Q: The target is a DUF1871 family protein from Anaerococcus: MKIDNIIKEWDPYSLFPFAPKDEYNAEINQIKSFIKKEKDIDNLAKYLESIFDVDFIYDENKKNFLEIAKELV
The starting binder is an antibody Fv: VH: EVQLVQSGAEVKKPGASVKVSCKASGYTKILAFLHWVRQAPGQGLEWIGYIFNFRGRKTYRRKFQGRVTMTADTSTSTVYMELSSLRSEDTAVYYCARQDVRNRNTEDSDYWGQGTLVTVSS VL: DVQVTQSPSSLSASVGDRVTITCRSSQSKLDSNGKLYLSWYLHKPGKAPQLLIYEASNRESGVPDRFSGSGSGTDFTLTISSLQPEDFATYYCQQVYENLWTFGQGTKVEIK

Predicted complex (target, then binder):
């Protein structure tokens, strides 16, 4: 699934390779539900910021929510 | 600097359980795997499993499935390893080890507790 | 499934000797990022294990230059170029795959 691969490749919390591959499943399911009703990229980027805890995003280059939103739609 | 301080030595009878604690001082906001490793007398290091402080994910070596339980208390930055149905072969020094998700090229690389001797004797 | 075997199981050496310890993994297991996680530890009785080498060849901070690691695939080597009194210990290689840890059986380095 494209959404699953995009989120796992992004890996905002730097969990891989050591964490199980399903660690983002909750966020992936939230994103899938949101995209069914909303296609606006700016709104999706704001949604991503609301569901991911930025305190756990240690790599500043991975705070790229707009770029990720573009890939998801 | 992160330090791991483990609970004191334990003496148990066969069939009992033991619960060893590992308390972290310092930065507790960093996502980490807390591993447990043991060494029996005259033997090598043996990995038991880990608990991940992100959502409490646990993975146990197959040998210990059904006898080991790992838990965490985030309010005290303490993890626990409980081993049940103890046998004489479980006599060992038990270590906790912290593996940060950001490891390599940081001061938060692998940290080990001081070890806890568990003796199982009749 | 991964088995890790060290050689030798023990050795006797003098201060100043060059010491070589080998580690063989039953399988070459790269993690999902394409990296091989093979480490070397020093362990003395009554102390916690000490990381020496990570990712096969990288020396941990504070570890003296006399320790070096090499190898790839299934065969790995720890070299101590000039053995010092504090180096008499047991050495373990460790392979990590999907965050499952596998230790070798250890190599005890004793004073001759």
């Amino acid at each position: 699934m494209k959404i699953d691969n995009i989120i796992k490749e992004w890996d905002p919390y730097s969990l891989f390779p050591f964490a199980p591959k399903d660690e983002y499943n909750a966020e992936i399911n939230q994103i899938k539900s949101f995209i069914k009703k909303e296609k606006d990229i700016d709104n999706l980027a704001k949604y991503l910021e609301s569901i991911f805890d930025v305190d756990f995003i240690y790599d500043e280059n991975k705070k790229n929510f707009l770029e990720i939103a573009k890939e998801l739609v | 600097e992160v330090q791991l301080v483990q609970s004191g030595a334990e003496v148990k009878k066969p069939g009992a359980s033991v619960k060893v604690s590992c308390k972290a001082s310092g930065y507790t906001k960093i996502l980490a795997f807390l591993h447990w490793v043991r060494q029996a007398p005259g033997q090598g290091l043996e990995w038991i499993g880990y608990i991940f402080n992100f959502r409490g994910r646990k993975t146990y070596r197959r040998k210990f499935q059904g006898r080991v339980t790992m838990t965490a208390d985030t309010s005290t930055s303490t993890v626990y390893m409980e081993l049940s149905s103890l046998r004489s072969e479980d006599t060992a020094v038990y270590y906790c080890a912290r593996q940060d998700v950001r490891n390599r090229n940081t001061e938060d690389s692998d940290y080990w507790g001081q070890g806890t001797l568990v003796t199982v004797s009749s | 499934d991964v088995q890790v075997t060290q050689s030798p199981s023990s050795l006797s050496a003098s201060v100043g000797d060059r010491v070589t310890i080998t580690c063989r993994s039953s399988q070459s297991k790269l993690d999902s990022n394409g990296k091989l996680y093979l480490s070397w530890y020093l362990h003395k009785p009554g102390k916690a294990p000490q990381l020496l080498i990570y990712e096969a060849s990288n020396r941990e901070s504070g570890v003296p230059d006399r320790f070096s690691g090499s190898g790839s695939g299934t065969d790995f080597t720890l070299t101590i170029s000039s053995l010092q009194p504090e180096d008499f210990a047991t050495y373990y290689c460790q392979q990590v795959y999907e965050n499952l840890w596998t230790f070798g059986q250890g190599t005890k380095v004793e004073i001759k």
Where do they meet?

A: The site centers on a target loop from Tyr13 to Asp22, with hydrophobic Leu15, Pro17 and Phe18. Acidic Glu23 and Glu27 and aromatic Phe56 and Tyr58 extend it. All structures here are models, and all binding outcomes are predictions drawn from them, not measurements. Numbering is sequential along each chain.

Q: What does heavy-chain Phe33→Leu do?

A: Phe33 rests against target Phe18 and Ala19. With leucine, predicted affinity decreases sharply. Leu33 only grazes target Phe18 and Pro20, suggesting that it cannot fill the space the ring occupies.

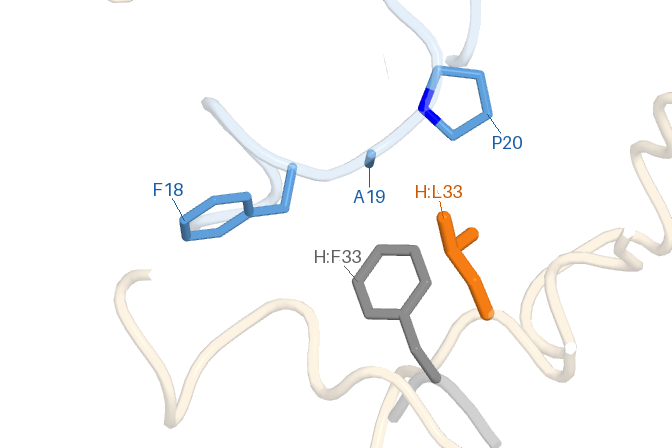
Heavy-chain Phe33→Leu near target Phe18, Ala19 and Pro20, with the old side chain gray, the new one orange and target residues blue. Throughout, dashed lines are the polar contacts of just the one model drawn; some don't hold up in repeat predictions, and the text doesn't count them.

Q: And heavy-chain Leu31→Tyr + Phe33→Met?

A: Leu31 touches target Phe56 and makes a backbone hydrogen bond to Tyr58, while Phe33 meets target Phe18 and Ala19. The pair ranks far lower than the start. The variant has no reliable modeled pose, so its contacts cannot explain why.

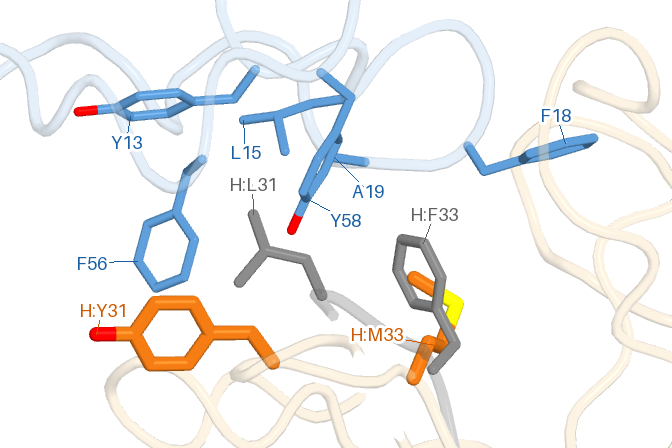
Heavy-chain Leu31→Tyr + Phe33→Met laid onto the earlier pose, near target Phe18, Ala19, Phe56 and Tyr58.

Q: What about heavy-chain Asn103→Pro + light-chain Asp31→Tyr + Asn99→Ser?

A: Asn103 has no stable contact, Asp31 touches target Pro17, and Asn99 touches target Phe18. This step ranks higher and becomes the baseline, the design that further substitutions build on.

Tyr31 lies against target Phe16 and Pro17. Ser99 makes a backbone-to-backbone hydrogen bond with target Pro17 and meets Ala19 and Pro20, while Pro103 just brushes target Tyr58. Heavy-chain Tyr50 also gains a hydrogen bond to the backbone of target Phe18. A ring probably suits this nonpolar loop better than a carboxylate, and small serine may let it sit closer, but no substitution can be credited alone.

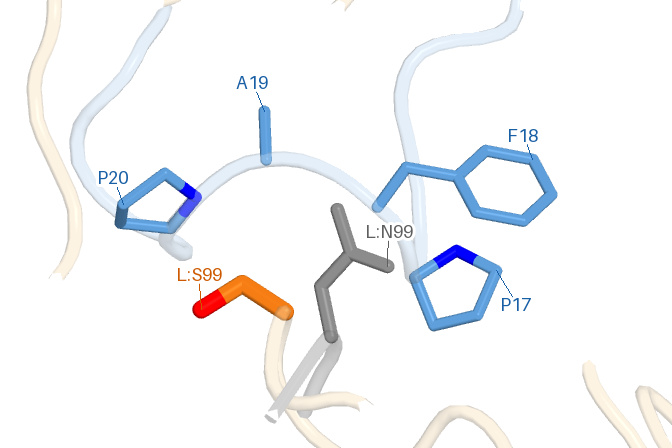
Light-chain Asn99→Ser with target Pro17, Phe18, Ala19 and Pro20.

Q: How does heavy-chain Phe54→Tyr + light-chain Lys29→Val + Ser99→Asp fare?

A: Phe54 contacts target Tyr13, Glu23 and Phe56, Lys29 sits near the like charge of target Lys21, and Ser99 holds the loop. Predicted affinity decreases. Tyr54 hydrogen-bonds to target Glu27, Val29 makes no stable contact, and Asp99 keeps the backbone bond. Heavy-chain Tyr50 loses its hydrogen bond, so the loop may sit less well.

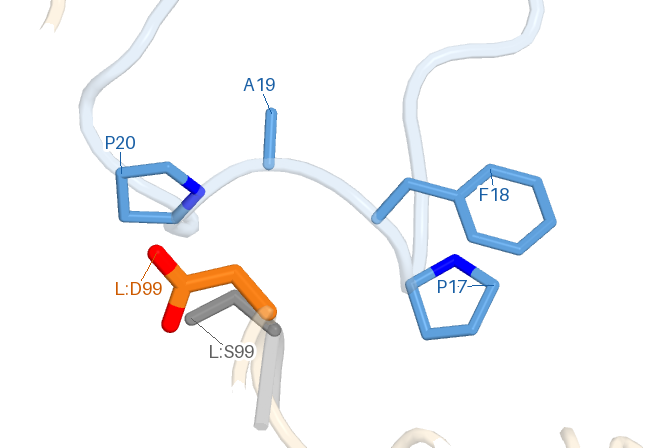
Light-chain Ser99→Asp with target Pro17, Phe18, Ala19 and Pro20.

Q: And light-chain Val96→Leu alone?

A: Val96 sits against target Pro17 and Phe18. Leucine ranks lower. It touches the same residues, but several heavy-chain contacts disappear, including the Tyr50 hydrogen bond. The extra bulk probably nudges the loop out of place.

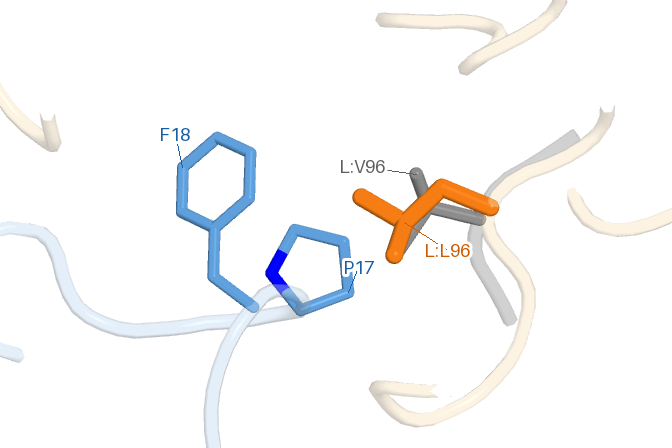
Light-chain Val96→Leu beside target Pro17 and Phe18.

Q: What happens with heavy-chain Tyr50→Ile + light-chain Tyr37→Ile?

A: Tyr50 bonds to the backbone of target Phe18, and Tyr37 lies against target Pro17 and Phe18. Predicted affinity decreases greatly, and no dependable pose emerges. Isoleucine has neither ring nor hydroxyl, which may matter at either position.

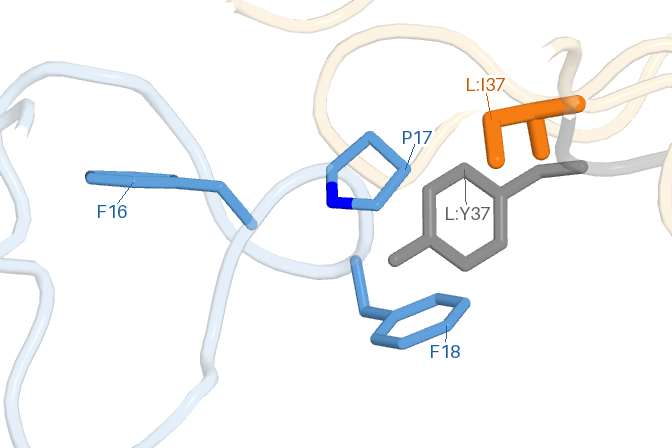
Light-chain Tyr37→Ile with target Phe16, Pro17 and Phe18.

Q: What about heavy-chain Arg57→Tyr + Thr59→Val + light-chain Ser99→Gly?

A: Arg57 forms salt bridges with target Asp22 and Glu23 and touches Pro20. Thr59 grazes that proline, and Ser99 bonds to target Pro17. The variant ranks far lower. Val59 meets target Pro20, but Tyr57 and Gly99 make only faint contact. Losing the salt bridges and the backbone bond together is the likely cost.

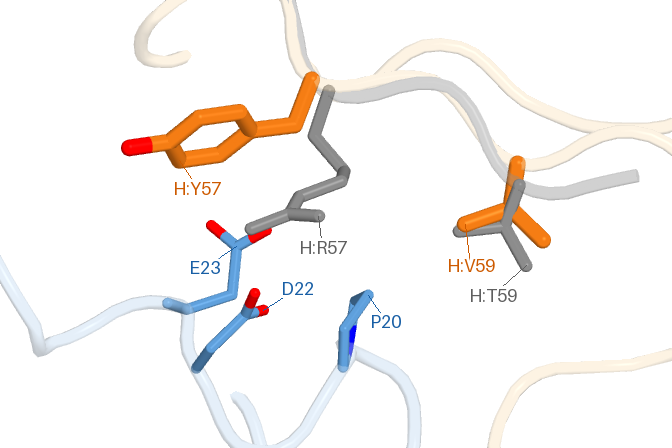
Heavy-chain Arg57→Tyr + Thr59→Val with target Pro20, Asp22 and Glu23.

Q: And light-chain Glu98→Asp + Trp101→Phe?

A: Glu98 has a salt bridge with target Lys21, and Trp101 has no consistent contact. Predicted affinity increases, and both substitutions join the baseline. Asp98 gives up the bridge, only skimming target Pro17 and Lys21, while Phe101 settles against target Phe18. The smaller ring may fit there better, though this step does not separate the two effects.

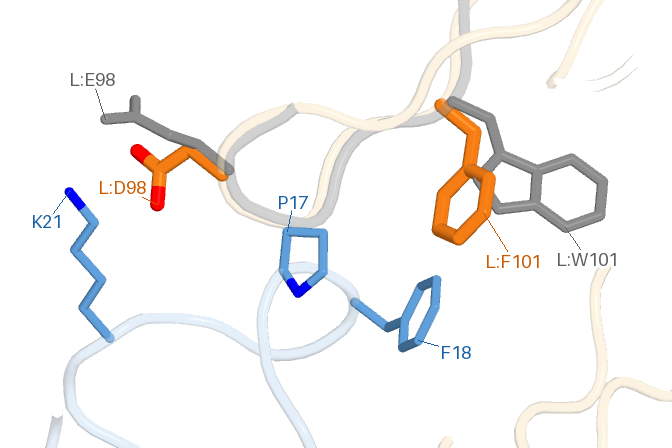
Light-chain Glu98→Asp + Trp101→Phe with target Pro17, Phe18 and Lys21.

Q: What comes of heavy-chain Phe52→Leu + Phe54→Tyr + Arg104→Ser?

A: Phe52 touches target Leu15, Phe54 touches target Tyr13 and Glu23, and Arg104 has no stable partner. The ranking is about the same, so the baseline stays. Leu52 still meets target Leu15, Tyr54 adds contact with that leucine and a hydrogen bond to target Glu27, and Ser104 remains free. Added contacts need not bring a net gain.

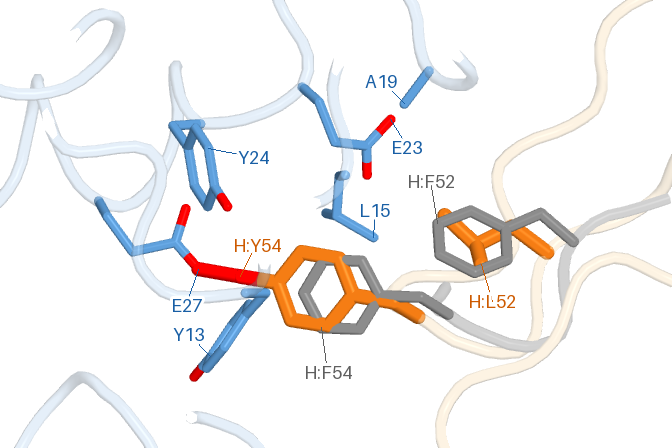
Heavy-chain Phe52→Leu + Phe54→Tyr near target Tyr13, Leu15, Glu23 and Glu27.

Q: And heavy-chain Asp100→Glu + light-chain Lys29→Leu + Asn33→Asp?

A: None of the three has a lasting target contact. The design ranks lower. The replacements have none either, but light-chain Val96 loses target Pro17 and light-chain Ser99 loses target Pro20. An indirect change in loop shape is possible, though the contacts leave the cause unclear.

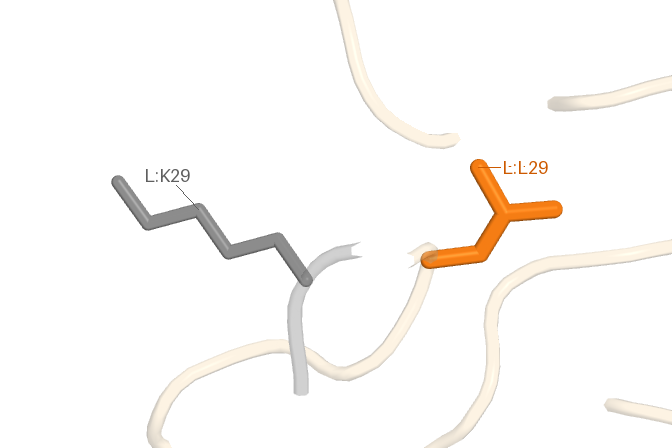
Light-chain Lys29→Leu, with the old binder laid onto the new pose and no target residue close enough to draw.

Q: What does heavy-chain Phe54→Arg do?

A: Phe54 lies against target Tyr13 and Glu23. Predicted affinity is essentially unchanged. Arg54 keeps the contact with target Tyr13, bonds to the Glu23 backbone and forms salt bridges with Glu23 and Glu27. The cost of stripping water from these charges may cancel the benefit.

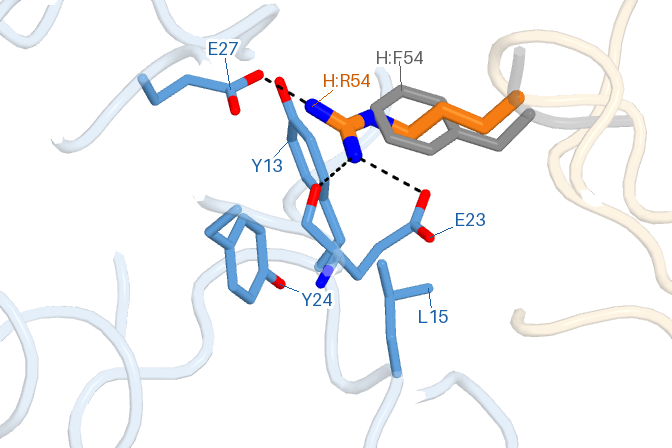
Heavy-chain Phe54→Arg near target Tyr13, Glu23 and Glu27.

Q: How about heavy-chain Asn105→Asp + Thr106→Glu?

A: Neither engages the target steadily. The variant ranks about level with the baseline and is not kept. The acidic replacements also find no partner, which probably explains why they matter so little.

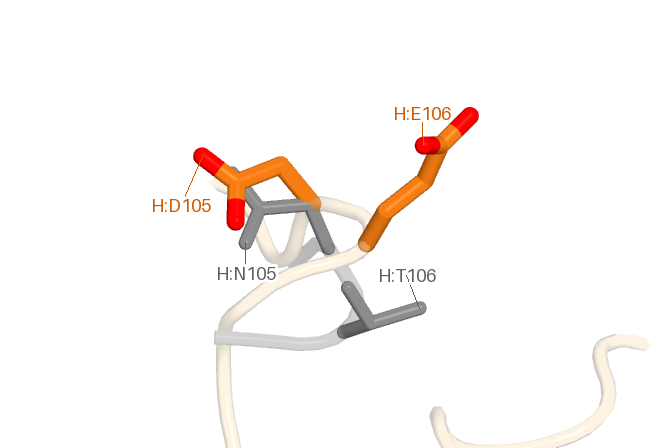
Heavy-chain Asn105→Asp + Thr106→Glu, with no target residue close enough to draw.

Q: And heavy-chain Arg55→Lys + Arg57→Leu + light-chain Ser99→Leu?

A: Arg55 pairs with target Glu27, Arg57 with target Asp22 and Glu23, and Ser99 bonds to target Pro17. Predicted affinity decreases steeply. Lys55 preserves its salt bridge. Both leucines touch target Ala19 and Pro20, but Leu57 cannot form salt bridges and Leu99 lacks the backbone bond. Nonpolar contact seems a poor replacement for those polar links.

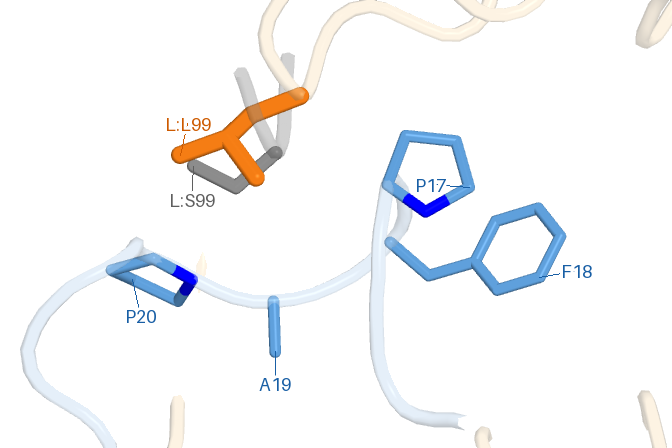
Light-chain Ser99→Leu with target Pro17, Phe18, Ala19 and Pro20.

Q: What about heavy-chain Phe33→Asn + Tyr50→Leu + Val101→Met?

A: Phe33 contacts target Phe18 and Ala19, Tyr50 bonds to that phenylalanine's backbone, and Val101 touches target Leu15 and Tyr58. This step ranks far lower. Asn33 and Leu50 scarcely reach target Phe18, and Met101 meets it instead of the valine's partners. Dismantling the aromatic surroundings of Phe18 probably costs more than methionine restores.

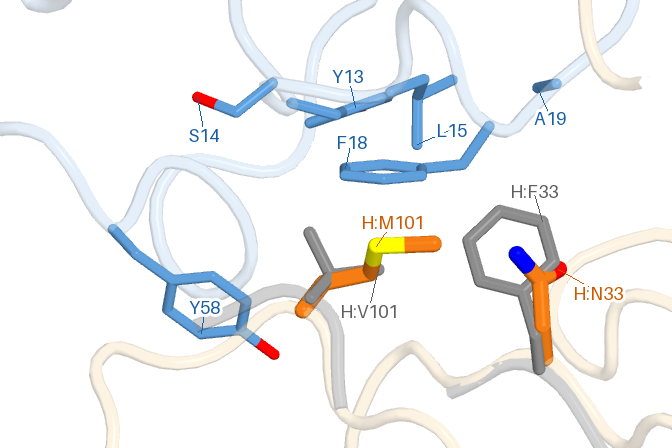
Heavy-chain Phe33→Asn + Val101→Met near target Leu15, Phe18, Ala19 and Tyr58.

Q: And heavy-chain Phe52→Leu by itself?

A: Phe52 rests on target Leu15. Predicted affinity increases, and Leu52 enters the baseline. It keeps that contact, while heavy-chain Lys29 gains a salt bridge with target Asp53 and contact with Phe56, and heavy-chain Leu31 settles against target Tyr58. Heavy-chain Phe54 leaves target Tyr13 and Glu23.

The smaller residue may let the heavy chain shift toward the aromatic patch. Its earlier companions, Phe54→Tyr + Arg104→Ser, apparently masked the benefit.

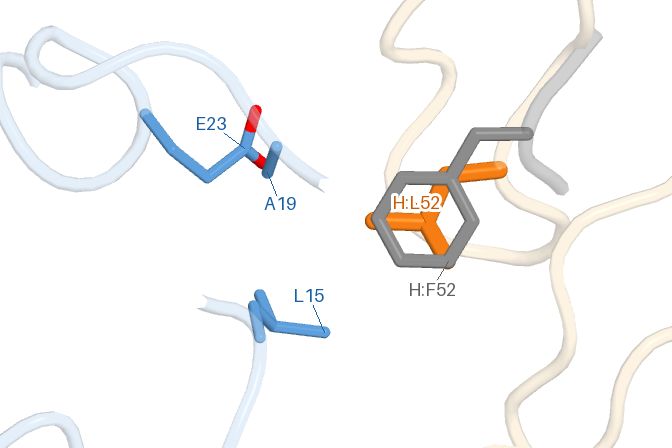
Heavy-chain Phe52→Leu with target Leu15, Ala19 and Glu23.

Q: What does heavy-chain Thr59→Ser + Val101→Ile do?

A: Thr59 brushes target Pro20, and Val101 contacts target Leu15 and Tyr58. The ranking hardly moves, so the baseline holds. Ser59 has no stable contact, and Ile101 keeps both partners, suggesting room for a similar branched residue. Heavy-chain Ile30 gains contact with target Tyr58, perhaps offsetting the loss of the heavy-chain Lys29 salt bridge.

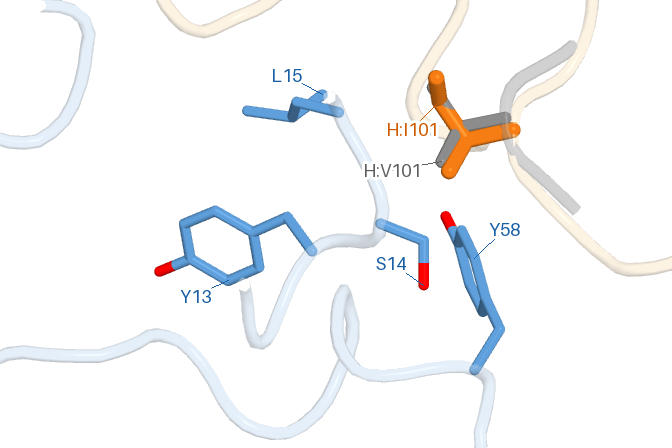
Heavy-chain Val101→Ile with target Tyr13, Ser14, Leu15 and Tyr58.

Q: And heavy-chain Leu52→Phe + light-chain Ser99→Ile?

A: Leu52 touches target Leu15, while Ser99 bonds to target Pro17 and meets Ala19 and Pro20. The pair ranks lower. Both replacements keep those contacts, with Phe52 adding target Ala19 and Ile99 adding target Phe18, but heavy-chain Lys29 loses target Asp53 and Phe56. That fits a reversal of the leucine's benefit and leaves the effect of Ile99 uncertain.

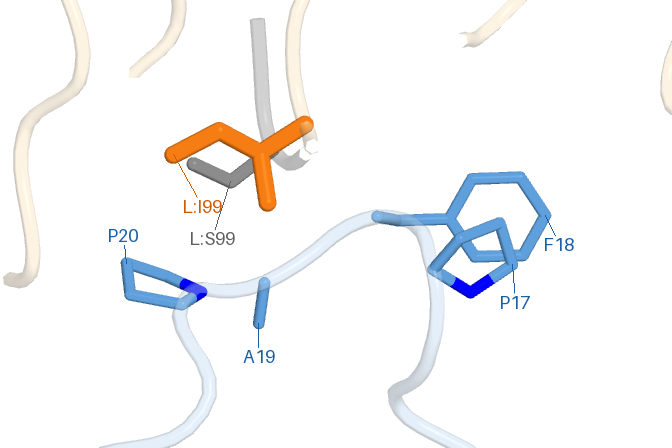
Light-chain Ser99→Ile with target Pro17, Phe18, Ala19 and Pro20.

Q: Which design ranks highest overall?

A: The one carrying heavy-chain Phe52→Leu + Asn103→Pro and light-chain Asp31→Tyr + Glu98→Asp + Asn99→Ser + Trp101→Phe. It ranks far higher than the start, and its interface is predicted with confidence.
Its sequence is: VH: EVQLVQSGAEVKKPGASVKVSCKASGYTKILAFLHWVRQAPGQGLEWIGYILNFRGRKTYRRKFQGRVTMTADTSTSTVYMELSSLRSEDTAVYYCARQDVRPRNTEDSDYWGQGTLVTVSS VL: DVQVTQSPSSLSASVGDRVTITCRSSQSKLYSNGKLYLSWYLHKPGKAPQLLIYEASNRESGVPDRFSGSGSGTDFTLTISSLQPEDFATYYCQQVYDSLFTFGQGTKVEIK

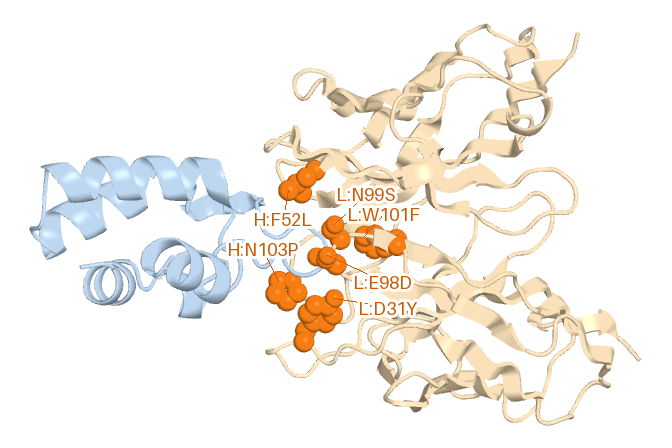
The whole final complex, with the target pale blue, the binder pale orange and side chains that differ from the start as orange spheres.

Q: So what does this target want from a binder?

A: The predictions favor a largely aromatic cradle for target Pro17 and Phe18, made of heavy-chain Phe33 and Tyr50 and light-chain Tyr31, Tyr37 and Phe101. They favor compact residues beside it: light-chain Val96, and light-chain Ser99 with its backbone bond. Heavy-chain Arg55 and Arg57 supply positive charge for target Asp22, Glu23 and Glu27, while aliphatic heavy-chain Leu31, Leu52 and Val101 cover target Leu15, Phe56 and Tyr58.

Single substitutions argue against leucine at heavy-chain 33 or light-chain 96, prefer leucine to phenylalanine at heavy-chain 52, and show no gain from arginine at heavy-chain 54. Replacing heavy-chain Tyr50 or Arg57, or light-chain Tyr37 or Ser99, also looks unfavorable, though that evidence comes only from combined substitutions.